# Side-chain swaps in a minibinder against a phage tail component protein

Target, a phage tail component protein: MTKILEGQVLVNGIDIWKEYGVFLTEEKKGGRENLNAILTPSKAKEHVGVDIREHNGKKYSQVLSPANVERDITLHFALYAATREVWLQKYMAFIRFLKAGDKGWLTVKFRELNLSVKVFFLDCSSYRSLTYLWKEGVQASSFKVKFREPNPIL

Starting minibinder, 92 residues: GKKKLREVLKGITEVLVIAMVIFGNNEESEKLLKQITDAFYRINRGNYKEIKILLKLLEKLIKYVKEQGDKKIAKELKKLSKMLEKEDKEFN

The site combined a largely nonpolar patch, including target I4, L5, W17, F23 and Y80, with a loop spanning target L130 to V138. Binder helix 1 lay across both, while helix 2 met the loop at target L133 and W134.

All structures and binding outcomes described here were computed, and none was measured. Each step applied one or two swaps to the baseline, the best design up to that point.

## Step 1: E14A and F40P

Binder E14, in helix 1, rested against target M1, T2, W17 and Y80 and hydrogen-bonded to the T2 backbone. Binder F40, in helix 2, touched target W134. Swapping them for alanine and proline was predicted to diminish binding, and the pair was dropped. No reliable bound structure emerged. Alanine cannot make that side-chain hydrogen bond and proline tends to break helices, so either could have been responsible.

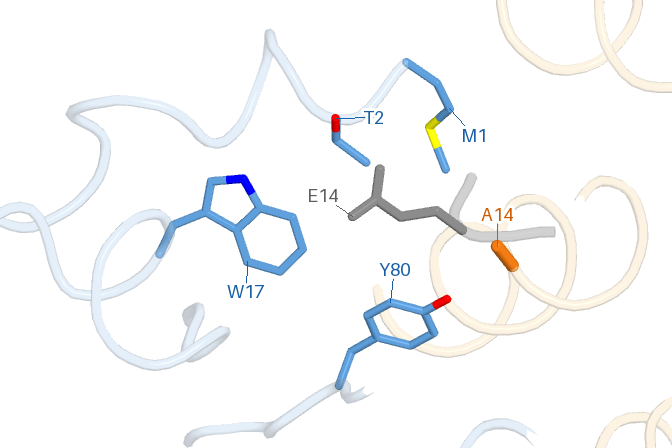
E14A beside target M1, T2, W17 and Y80, with the old side chain in gray, the new one in orange and target residues in blue. Each close-up shows one of several predicted models, with close polar atoms joined by dashes; the text goes by what most predictions agree on, which may be fewer bonds.

## Step 2: V17W

Tryptophan replaced binder V17, a helix 1 residue lying against target Y80 and W134. The variant scored below the baseline and was set aside. Its position on the target was uncertain, but the large indole ring probably needed more room than the site offered.

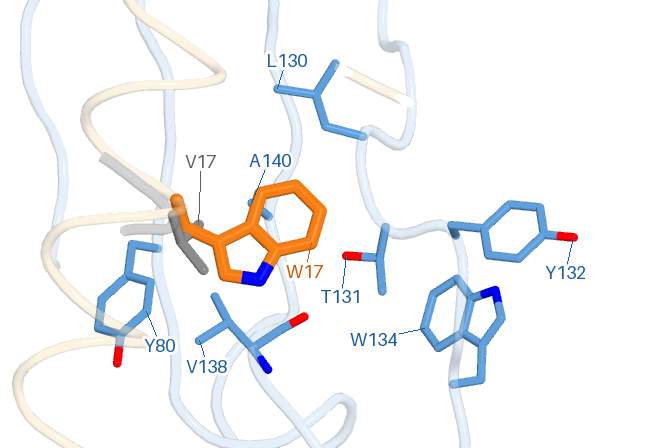
V17W among target Y80, L130, T131, Y132, W134, V138 and A140.

## Step 3: V17L and E76M

Binder V17, beside target Y80 and W134, became leucine, while E76, which touched target I4 from helix 4, became methionine. The predicted effect was negative, and neither swap was kept. The complex could not be modelled with confidence. Leucine may have crowded the space valine occupied, although its effect could not be separated from the methionine's.

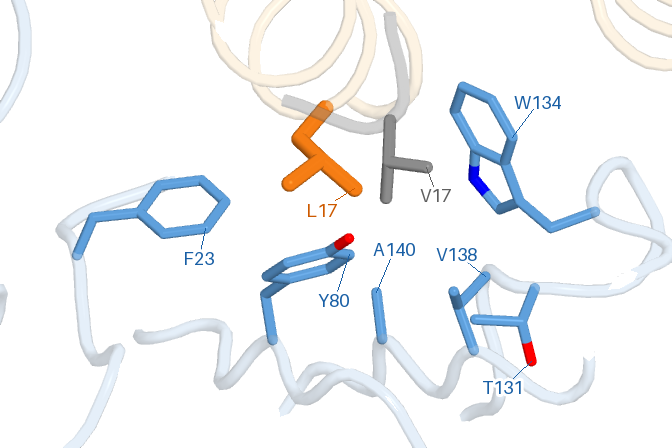
V17L with target F23, Y80, T131, W134, V138 and A140.

## Step 4: Q68E

Binder Q68, in helix 3, hydrogen-bonded to target K29. Glutamate in its place left predicted binding about the same, so the baseline stood. E68 lay against target K29 and formed a salt bridge with it, and binder T13, V17 and N44 gained contacts with the target loop. The cost of stripping water from the charges may have offset the benefit of pairing them.

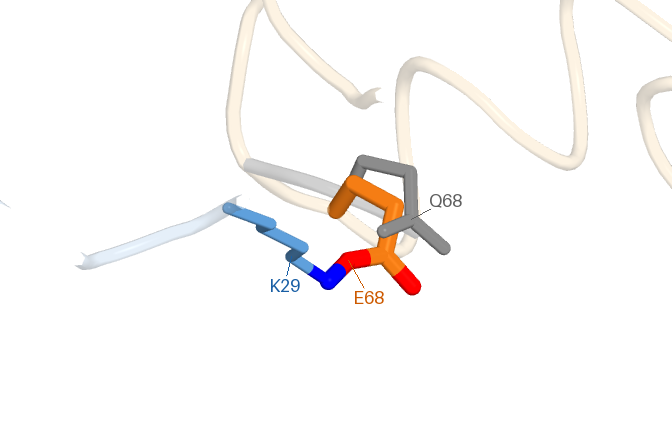
Q68E next to target K29.

## Step 5: E30L

Binder E30, in helix 2, only grazed target Y132 and L133. With leucine there, the modelled interface deteriorated, and glutamate was retained. No dependable placement was obtained, and such light initial contacts did not explain the loss. The position may favor a polar side chain.

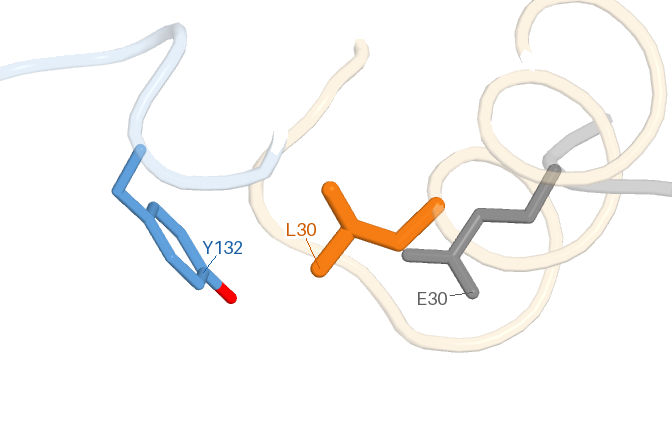
E30L near target Y132.

## Step 6: L16S

Serine replaced binder L16, which leaned on target W134 from helix 1. The swap was predicted to boost binding and entered the baseline. S16 made no consistent target contact in this model, so the gain was not traceable to a new interaction. A smaller side chain may have given target W134 more room to settle.

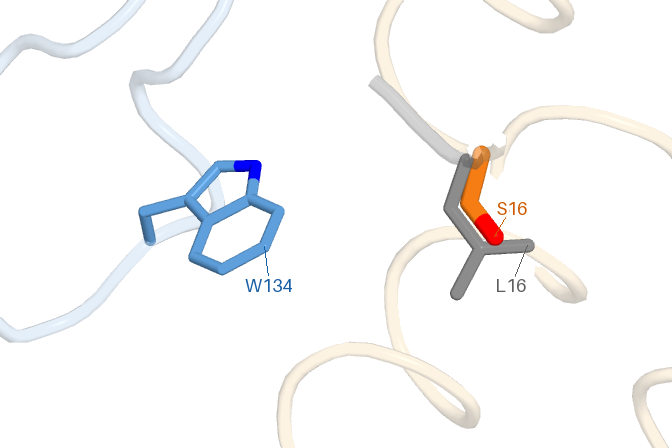
L16S beside target W134.

## Step 7: V15A

Binder V15, a helix 1 residue in faint contact with target T2, was shortened to alanine. This design scored below the baseline, and valine stayed. A15 touched target M1, but binder E14 lost its packing against target T2, binder V17 parted from target W134, and the salt bridge from binder D38 to target K135 disappeared. These scattered losses suggested that valine helped position the helix.

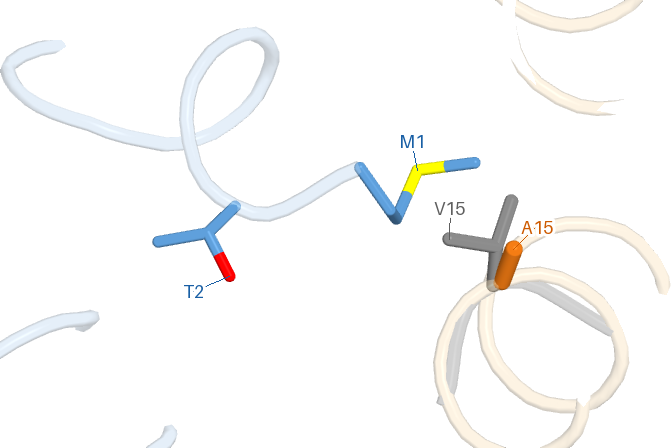
V15A with target M1 and T2.

## Step 8: I73E

Binder I73, in helix 4, sat against target I4 and was changed to glutamate. The predicted effect was strongly negative, and the swap was discarded. The variant had no well-defined binding position. A charge in this nonpolar setting probably spoiled the hydrophobic contact and may also have disturbed the binder's own packing.

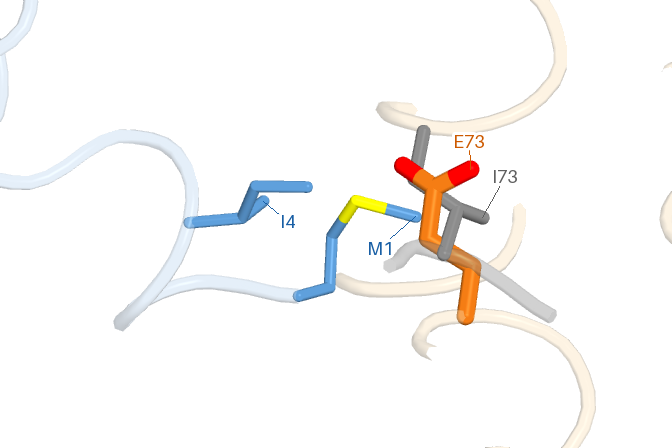
I73E near target M1 and I4.

## Step 9: L33Y

Tyrosine replaced binder L33, in helix 2, which by then only brushed target W134. The modelled interface improved, and Y33 joined S16 in the baseline. The tyrosine had no persistent target contact, but binder S16 and M20 now met target W134 and T131, respectively, and binder E30 hydrogen-bonded to target Y132. The benefit seemed indirect, perhaps from better seating of both helices against the loop.

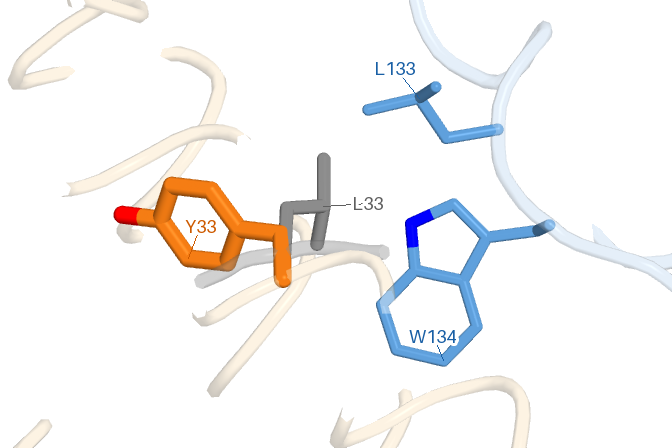
L33Y beside target L133 and W134.

## Step 10: V17I

Binder V17, still against target Y80 and W134, was lengthened to isoleucine. The change was predicted to diminish binding and was not kept. I17 touched target Y80, T131 and V138 but not W134. Binder V21 gained packing against target T25, while binder S16, M20 and T37 lost contacts with the loop around target W134. Even one extra carbon may have displaced that loop, consistent with the tryptophan and leucine variants.

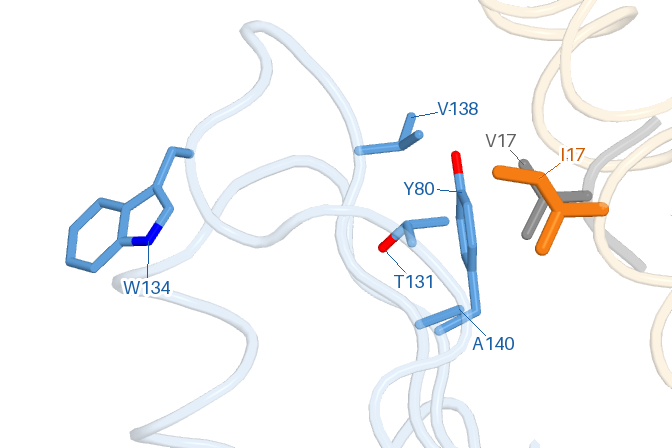
V17I among target Y80, T131, W134, V138 and A140.

## Step 11: N44Y

Binder N44, in helix 2, made marginal contact with target E136. The tyrosine variant scored far below the baseline and was rejected. Y44 found no lasting partner on the target, and the contacts that binder S16, M20 and E30 had gained in step 9 vanished. The bulky ring may have shifted the binder against the loop, though the contacts did not show how.

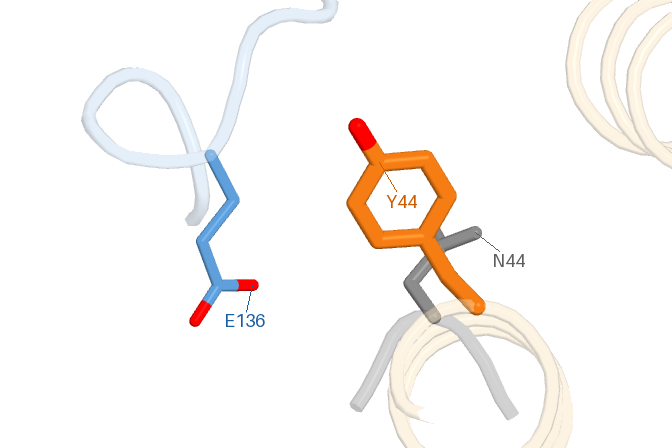
N44Y near target E136.

## Step 12: I22L and F40I

Binder I22, touching target F23 from helix 1, became leucine, and binder F40, then just skimming target E136, became isoleucine. The modelled interface improved greatly, and both swaps were carried forward. L22 reached target T25 as well as F23, I40 settled against target E136, and binder Y33 and I36 gained contact with target W134. Removing the ring may have let helix 2 approach the loop, and leucine may have fitted better, but neither swap was tested alone.

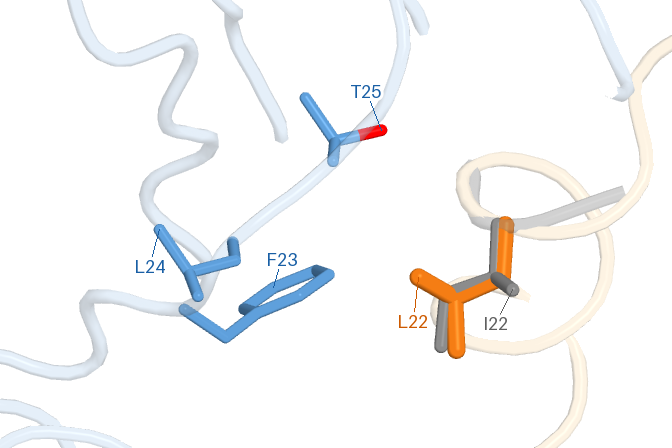
I22L with target F23, L24 and T25.

## Step 13: I18L and N25I

Binder I18, in helix 1, nestled against target L5, W17 and F23, while binder loop residue N25 lightly touched target Y132 and L133. Changing them to leucine and isoleucine was predicted to diminish binding sharply, leaving the baseline in place. No trustworthy complex resulted. Leucine's different branching may have fitted the hydrophobic patch poorly, or isoleucine may have strained a turn suited to asparagine.

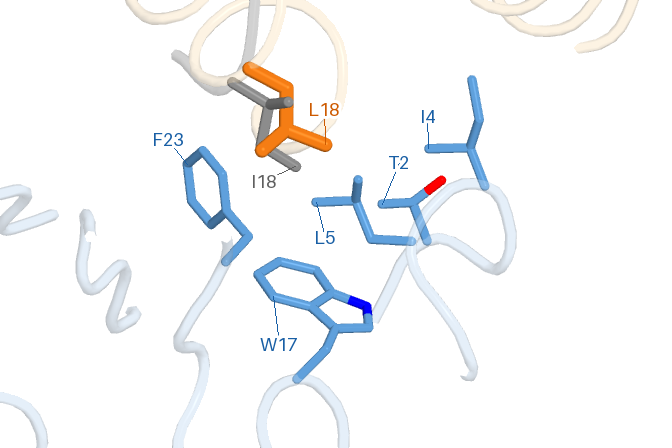
I18L among target T2, I4, L5, W17 and F23.

## Step 14: S16T and M20R

In helix 1, binder S16 touched target W134, and binder M20 lay across target L130, T131 and W134. They became threonine and arginine. The predicted effect was negative, so both were reverted. T16 scarcely reached target W134, R20 touched only that residue, and binder T13, E30 and I36 lost loop contacts. Arginine's charge may have suited this surface less than methionine did, or threonine's added methyl may have crowded the tryptophan.

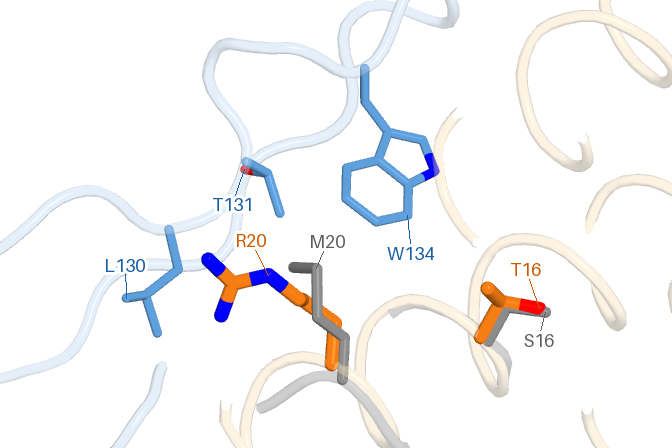
M20R and S16T beside target L130, T131 and W134.

## Step 15: E14S

Serine replaced binder E14, which still contacted target M1, T2, W17 and Y80 and hydrogen-bonded to the T2 backbone. The modelled interface deteriorated, and E14 stayed. S14 retained only the contact with target Y80. Like the alanine in step 1, it was probably too short to reach the target backbone.

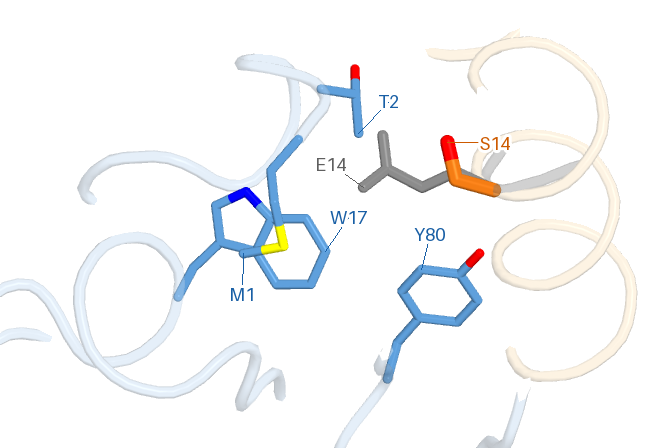
E14S with target M1, T2, W17 and Y80.

## Step 16: T37A and I40M

In helix 2, binder T37 became alanine and I40 became methionine. T37 had touched target L133 and W134 and hydrogen-bonded to the K135 backbone and to E136, which binder I40 also contacted. The pair scored below the baseline and was not adopted. Both new residues met only target W134, and binder E30, Y33 and I36 lost loop contacts, although binder R45 gained a salt bridge to target E136. Losing threonine's hydroxyl was a plausible cause, but methionine could have contributed.

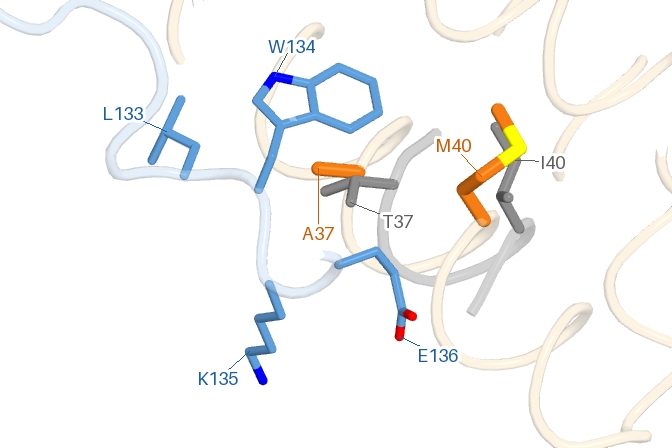
T37A and I40M beside target L133, W134, K135 and E136.

## The final design

The best design carried L16S, I22L, L33Y and F40I. It scored far above the starting minibinder, and its interface was predicted with confidence.

Final sequence: GKKKLREVLKGITEVSVIAMVLFGNNEESEKLYKQITDAIYRINRGNYKEIKILLKLLEKLIKYVKEQGDKKIAKELKKLSKMLEKEDKEFN

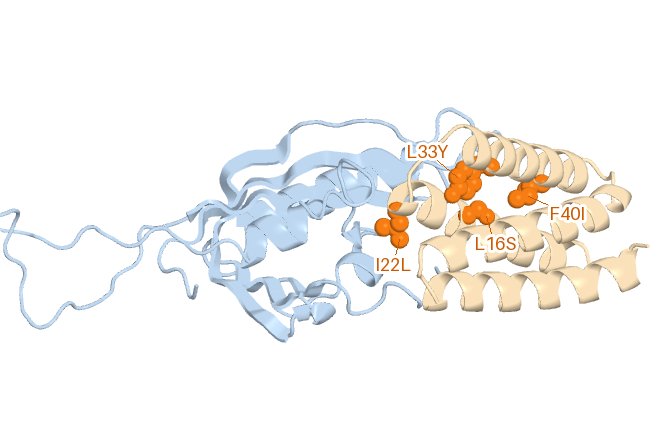
The whole final complex, with the target in pale blue, the binder in pale orange and side chains that differ from the start as orange spheres.

## What the predictions favored

Binder helix 1 carried much of the modelled interface. The predictions favored glutamate at position 14, long enough to hydrogen-bond to the target T2 backbone, with valine at 15 and a compact valine at 17 against target Y80 and W134. Nonpolar binder I18, V21 and L22 covered the patch around target F23, and binder M20 lay along the loop.

Around target W134, the preferred arrangement was a small serine at binder position 16, tyrosine at 33 and a hydrogen-bonding threonine at 37. Isoleucine at 40 was favored together with leucine at 22. Toward the edges, polar binder E30 and N44 and hydrophobic I73 were worth retaining, whereas a salt bridge to target K29 brought no clear predicted gain.

Single swaps argued against enlarging binder position 17, shortening 14 or 15, and placing leucine at 30, tyrosine at 44 or a negative charge at 73. Paired swaps gave less direct grounds for avoiding leucine at 18, arginine at 20, alanine at 37 and proline within helix 2.